Side-chain replacements in a minibinder for a bacterial SnoaL-like domain-containing protein

Target: MRILSIDVSDEEIKNMVIEWNELLAVEKYEEALSMFSSDNLEAEWTPDLLEQAVYGYGVIGYTREEIKEMFGPEEYKITSIFDNKEKDKIINSIEVSRDLNFKDENVIGMVHYDCIPLNGELSDLTARFHIKKIDEKNITLKFLDLHVM

Starting binder: RRIFEDYAKTEEGARKFIRFLLESLDEESVVKFLLRLQEKGKYPYFNKKLSEEELREIVREVAAQ

Backbone model:
Amino acid sequence: MRILSIDVSDEEIKNMVIEWNELLAVEKYEEALSMFSSDNLEAEWTPDLLEQAVYGYGVIGYTREEIKEMFGPEEYKITSIFDNKEKDKIINSIEVSRDLNFKDENVIGMVHYDCIPLNGELSDLTARFHIKKIDEKNITLKFLDLHVM
Amino acid sequence: RRIFEDYAKTEEGARKFIRFLLESLDEESVVKFLLRLQEKGKYPYFNKKLSEEELREIVREVAAQ
Repeated sequence: MRILSIDVSDEEIKNMVIEWNELLAVEKYEEALSMFSSDNLEAEWTPDLLEQAVYGYGVIGYTREEIKEMFGPEEYKITSIFDNKEKDKIINSIEVSRDLNFKDENVIGMVHYDCIPLNGELSDLTARFHIKKIDEKNITLKFLDLHVM
Repeated sequence: RRIFEDYAKTEEGARKFIRFLLESLDEESVVKFLLRLQEKGKYPYFNKKLSEEELREIVREVAAQ
């Protein structure tokens, strides 16, 4: 879990999300999850679940064979932002919002990333994160989900 | 635990996205966030650009459910 100063820039937060994408692009699911808080009480992301969410285009709980029946034989894989011709559009899709009113007092912002590159192409696969306050000086990110816009 | 909704492409999906945001944000913040997405060319309500007034009305309707 990476800990950041509460005064961290939006750019540094965006760089964390970019790093998360690049780890997934080389299929390092455990490393990608380890970047973030794992304090989810009812559900916990595992490397296997995150991999399922990626190849299933946000759908989990199915085998690879079942996913192929639902979406066709192509398995989805997150690909590098920097190898994509739409790099700037992908990076600009990462929205950091810290001026919102959250019901949980420990959530002080959110990150919305909605142009995740799949198989070398732009997609509408979307990742969400909360920015969580650890103490008065420190924050972390919490990965929430993958979904389709 | 499963996410397979196509939020932007149907009215039902768009309203589910708004409800999901309302679980963590107040109504004013949901409207502010949706406007911000629209400024970046992302249209989470039925792929349609809405005015602030239209977004407030929809967010209020979803919040009342």

The binder's first helix and the following loop lie along target residues Leu100 to Lys103, near Arg128. Its second helix faces the target's Glu95, Asp99, Met110 and His112, and its N-terminal loop reaches His147 to Met149. All structures and effects on binding here are computed, not measured. Replacements are in the binder, and each variant is built on and compared with the running best.

1. Are Ile3Phe, Glu5Tyr and Ala8Val harmful or helpful? Neither, the prediction suggests. In the N-terminal loop, Val8 settles against target Met149, but neither new ring finds a steady partner, and binder Tyr7 loses target His147. The starting design stays.

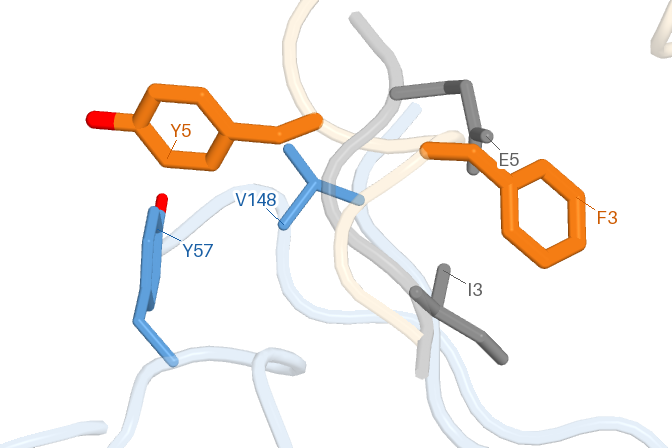
Ile3Phe and Glu5Tyr with target Tyr57 and Val148; in close-ups, old side chains are gray, new ones orange and target residues blue. In every panel, a dashed line is a polar contact in that particular model; only those that persist from model to model count as bonds in the text.

2. Do Ala8Gly, Leu25Ile and Lys40Arg weaken or strengthen the association? They are predicted to strengthen it, and all are carried forward. Ile25 keeps leucine's contacts with target Leu100 and Phe102 and adds Asn101. In the second helix, Arg40 gives up a hydrogen bond to the target backbone, but its broad charged group pairs with Asp114 as well as Glu95. Gly8 only grazes the target. No single replacement can be credited.

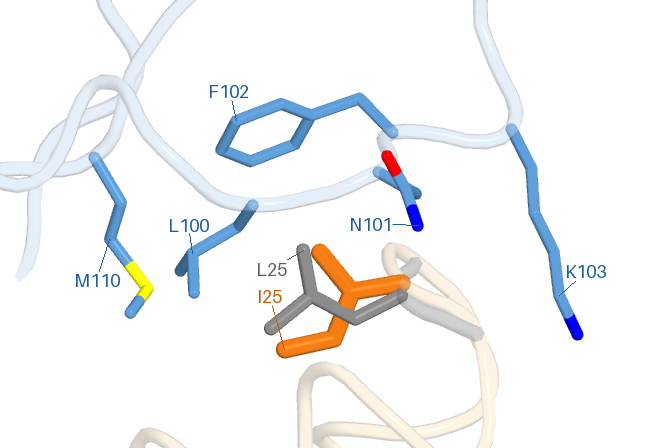
Leu25Ile with target Leu100, Asn101 and Phe102.

3. What's the likely effect of Phe20Trp, Glu23Gln and Lys42Ser? A large predicted loss in binding. No reliable pose emerges, so only the old contacts offer clues. Phe20, in the first helix, rests on target Arg128 and Asp145, where tryptophan may be too bulky. Ser42 also removes a positive charge beside target Asp114.

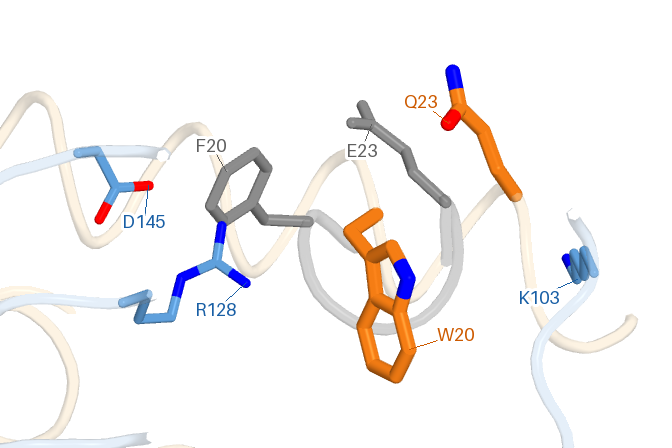
Glu23Gln and Phe20Trp with target Lys103, Arg128 and Asp145.

4. Do Arg2Lys, Ile3Leu and Ser24Ala weaken or strengthen binding? Neither; predicted binding is steady, and they are dropped. Leu3 trades target Trp45 and Ile60 for Tyr57 and Tyr76, while Lys2 only brushes Phe71. Ala24 keeps serine's hydrogen bond to target Lys103, which joins the two backbones and needs no hydroxyl.

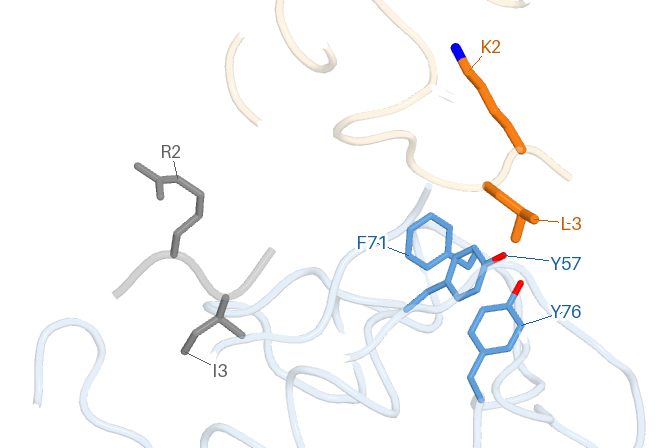
Ile3Leu and Arg2Lys with target Tyr57, Phe71 and Tyr76.

5. Would a Phe4Tyr, Leu21Phe and Arg36Lys variant bind more weakly or more strongly? More weakly, as modelled. Phe21, in the first helix, gains contact with target Met110, His112 and Arg128, but the pose shifts. Tyr4 loses target Gly58, Lys36 keeps Asp99 but loses Glu95 and Ser97, and binder Arg40 parts from target Asp114. The larger ring at 21 may push the binder out of place.

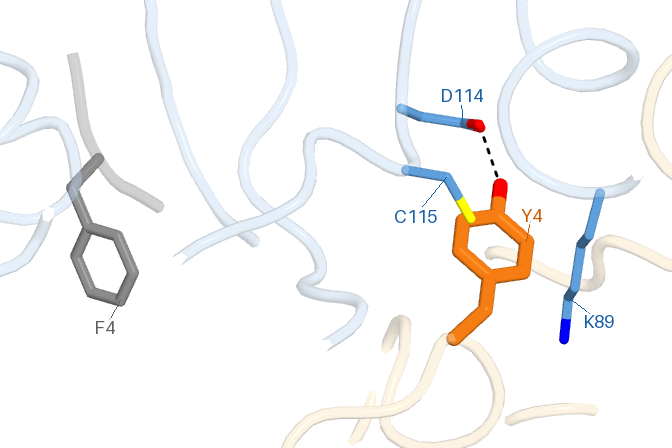
Phe4Tyr with target Lys89, Asp114 and Cys115.

6. Are Arg1Trp, Phe20Trp and Ser24Leu harmful or helpful? Very harmful to predicted binding, with no trustworthy pose. Arg1 had little contact to lose, and Ser24 was bonding through its backbone. Both variants containing Trp20 fare badly, which suggests crowding near target Arg128, although neither tests it alone.

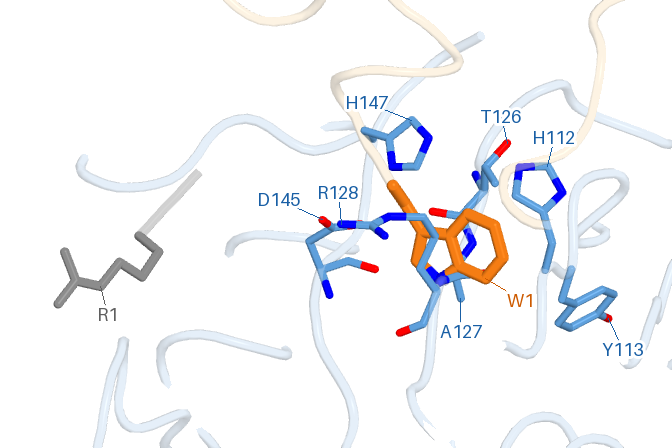
Arg1Trp with target His112, Arg128 and His147.

7. Do Ile25Ala, Asp26Glu and Lys32Glu weaken or strengthen the association? They weaken it greatly in the prediction, which yields no dependable pose. Alanine removes most of the loop side chain that covered target Leu100 and Phe102. Glu32 puts a negative charge where lysine bonded to the backbone of the acidic target residue Asp99. Either could matter, as could lengthening residue 26 beside target Asn101.

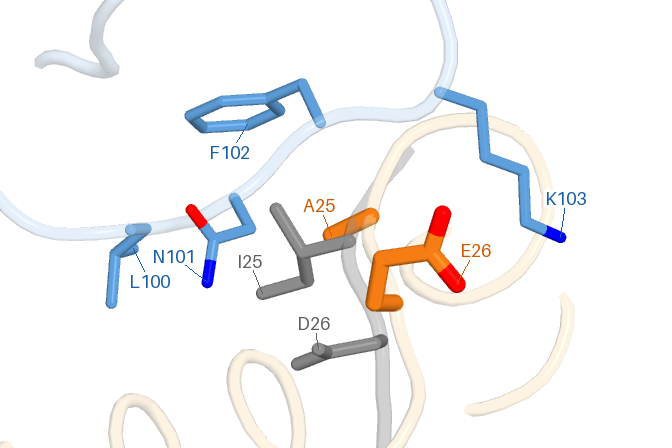
Ile25Ala and Asp26Glu with target Leu100 to Lys103.

8. What's the likely effect of Tyr7Trp, Phe20Ile and Ser24Glu? A predicted gain in binding, so this becomes the running best. At the end of the first helix, Glu24 keeps the backbone bond to target Lys103 and reaches further than serine, adding a salt bridge with Arg128 and a hydrogen bond to His130. The smaller Ile20 only skims Arg128, perhaps leaving room for that pairing. Trp7 stays on target His147 but loses the backbone bond to Val148. Glu24 is a plausible, unproven source of the gain.

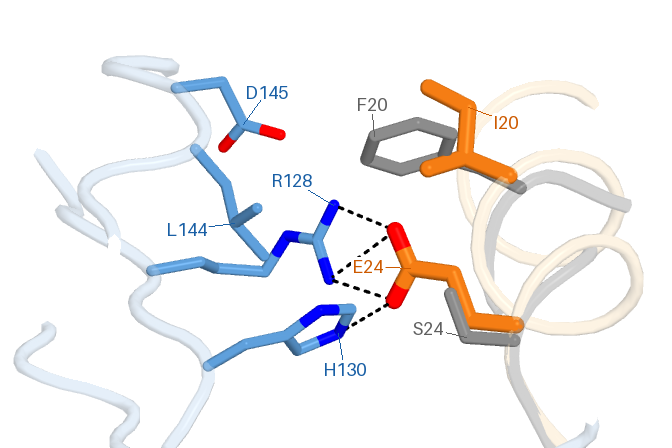
Ser24Glu and Phe20Ile with target Arg128, His130, Leu144 and Asp145.

9. Do Asp6Ser, Phe33Thr and Ile58Leu weaken or strengthen binding? Neither, by the computation, and they are not kept. Thr33, in the second helix, gives up the ring's contacts with target Met110 and His112. Binder Leu21 and Ile25 now meet Met110, which may compensate. Ser6 makes only glancing contact, and residue 58 remains off the interface.

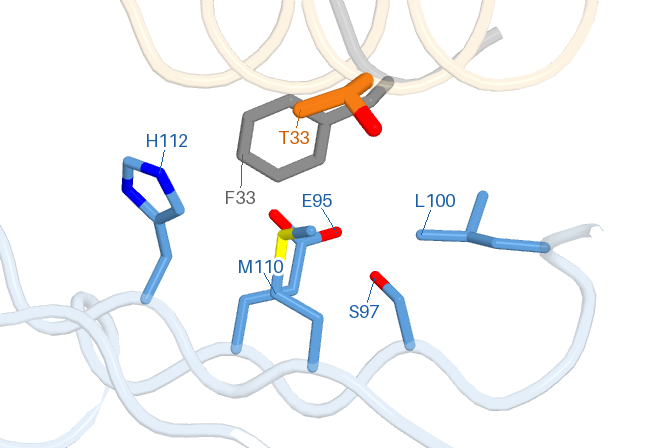
Phe33Thr with target Leu100, Met110 and His112.

10. Would an Arg1Tyr, Phe4Met and Asp26Thr variant bind more weakly or more strongly? About equally, as predicted, so nothing changes. Thr26 loses aspartate's side-chain hydrogen bond to target Asn101 but retains the backbone bond and close contact. Met4 reaches target His147, while Tyr1 remains peripheral.

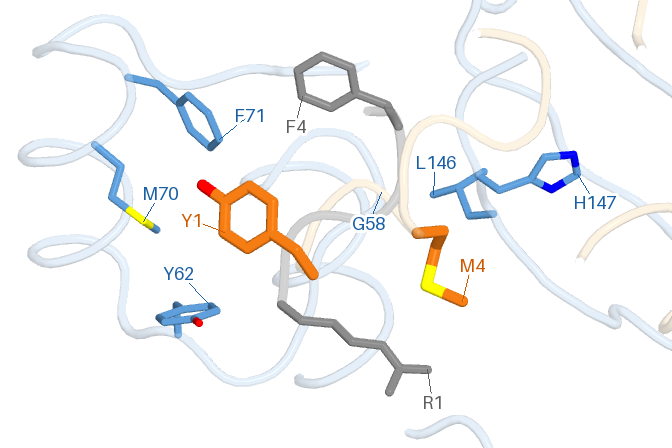
Phe4Met and Arg1Tyr with target Tyr62 and His147.

11. Are Ile3Thr, Phe17His and Arg36Glu harmful or helpful? Apparently neither for predicted binding, and the running best stands. Thr3 leaves target Val59, His17 keeps Met149 but loses His147, and Glu36 forfeits the salt bridge with Asp99. The contacts do not explain this tolerance, but arginine at 36 seems dispensable here.

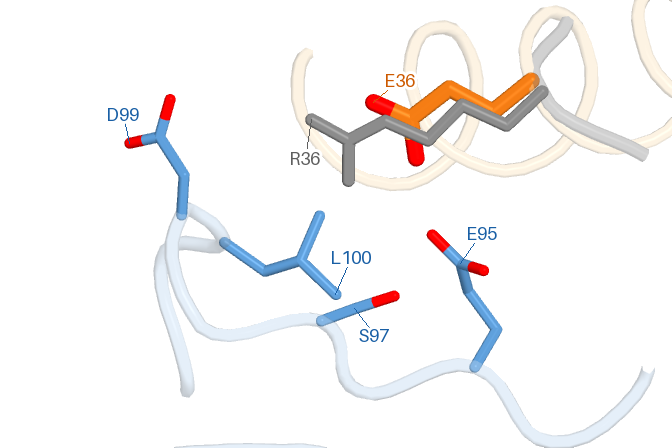
Arg36Glu with target Glu95, Ser97 and Asp99.

12. Do Ile3Asp, Phe4Glu and Trp7Tyr weaken or strengthen the association? They are computed to do neither and are set aside. The two acids find no steady partners. Tyr7 keeps target His147, adds Met149 and restores the backbone bond to Val148, so either ring appears to serve.

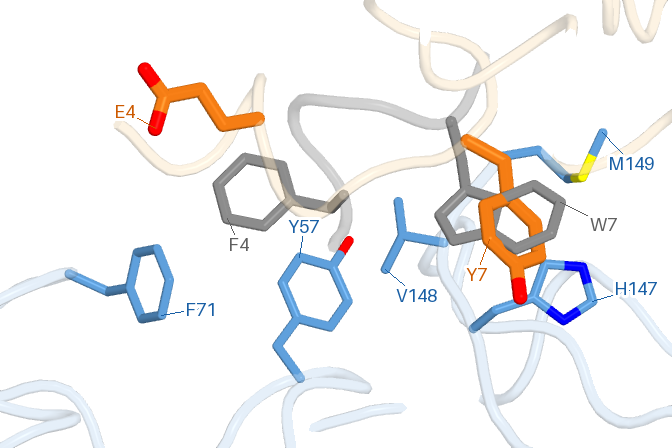
Trp7Tyr and Phe4Glu with target His147, Val148 and Met149.

13. What's the likely effect of Trp7Ser, Leu21Glu and Glu24Tyr? A predicted loss in binding. Ser7 loses target His147. Tyr24 still lies against target His130 but lacks glutamate's hydrogen bond to it and salt bridge with Arg128. Glu21 takes over that bridge, yet the pose shifts and binder Leu37 leaves target His112. Where the acid sits may matter, though losing the ring at 7 could also contribute.

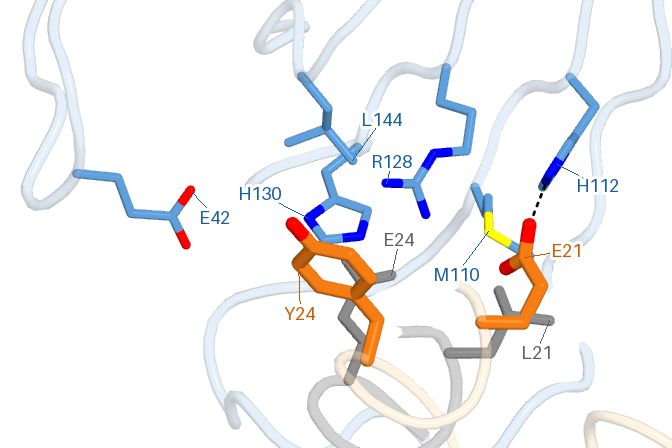
Glu24Tyr and Leu21Glu with target Met110, Arg128 and His130.

14. Do Phe4Met, Ile25Trp and Asp26Thr weaken or strengthen binding? They sharply weaken predicted binding. Met4 and Thr26 were tolerated in variant 10, so suspicion falls on Trp25. It trades target Asn101 for Met110 and a hydrogen bond to His130, while binder Leu37 loses target His112. Despite its new contacts, the ring may be too large for this site.

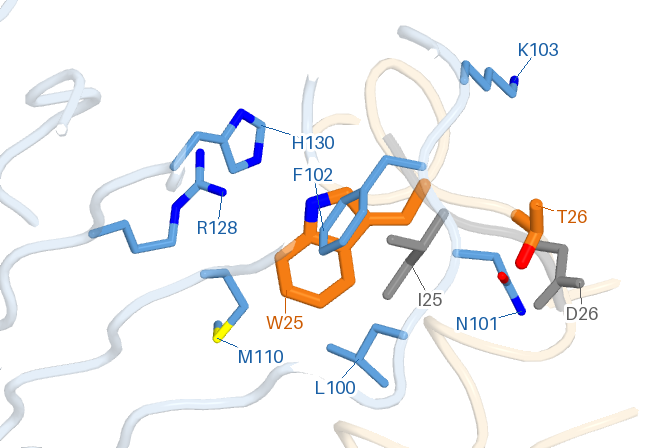
Ile25Trp and Asp26Thr with target Leu100, Phe102, Met110 and His130.

15. Would an Arg1Ala, Glu23Asp and Asp26His variant bind more weakly or more strongly? Roughly equally, as modelled, and it is not retained. His26 loses the side-chain hydrogen bond to target Asn101, keeps the backbone one and leans on Lys103. Residues 1 and 23 have little contact before or after.

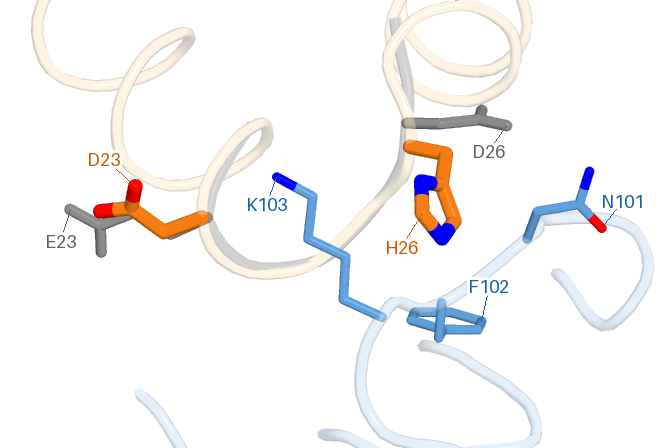
Asp26His and Glu23Asp with target Asn101, Phe102 and Lys103.

16. Are Phe17Tyr, Ile25Val and Asp26Leu harmful or helpful? Neither, in the prediction, so none is kept. Tyr17 leaves target His147 and Met149 to touch Arg128 and hydrogen-bond with His112. Val25 keeps target Asn101 and Phe102 but loses Leu100, which binder Phe33 now contacts. Leu26 preserves the backbone bond to Asn101, again suggesting that aspartate is optional.

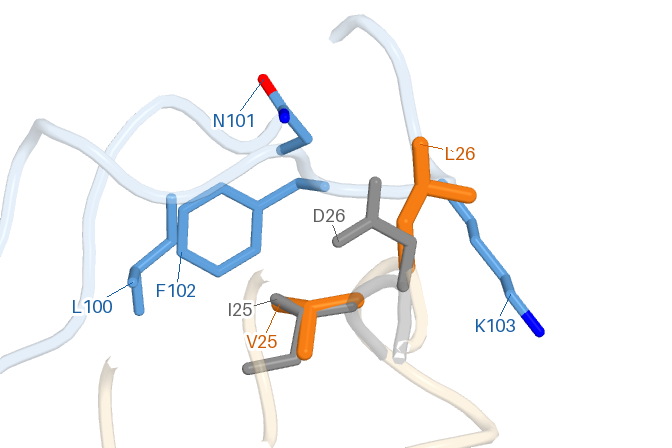
Ile25Val and Asp26Leu with target Leu100 to Lys103.

The best design overall is variant 8, carrying Tyr7Trp, Ala8Gly, Phe20Ile, Ser24Glu, Leu25Ile and Lys40Arg. It has a confidently modelled interface and is predicted to bind far better than the start.

Final binder: RRIFEDWGKTEEGARKFIRILLEEIDEESVVKFLLRLQERGKYPYFNKKLSEEELREIVREVAAQ

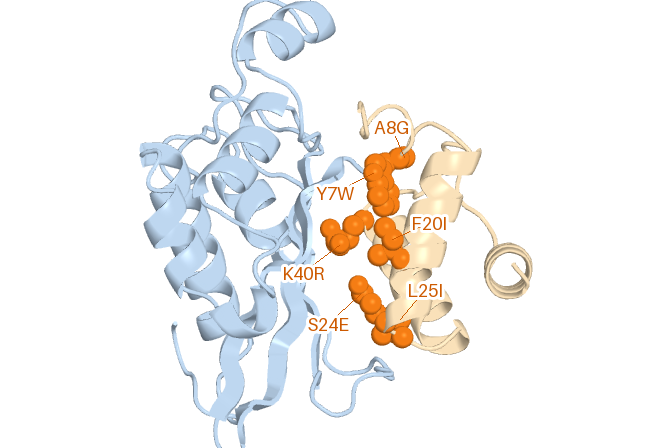
The final complex, with the target pale blue, the binder pale orange and side chains that differ from the start as orange spheres.

The predictions favor a binder whose residues 24 and 26 pair with the backbone of target Lys103 and Asn101. Between them, position 25 suits a medium, branched hydrophobic side chain against Leu100 and Phe102. They also favor glutamate at 24 for target Arg128 and His130, a modest side chain such as isoleucine at 20, arginine at 40 for Glu95 and Asp114, and an aromatic ring at 7 for His147. Most of these preferences are inferred from grouped replacements.

Positions 1 to 6, 17, 26, 33 and 36 appear more forgiving. The predictions argue most against tryptophan at 20 or 25. Less clearly, they discourage alanine at 25, an acid at 32, and replacing Leu21 or Lys42.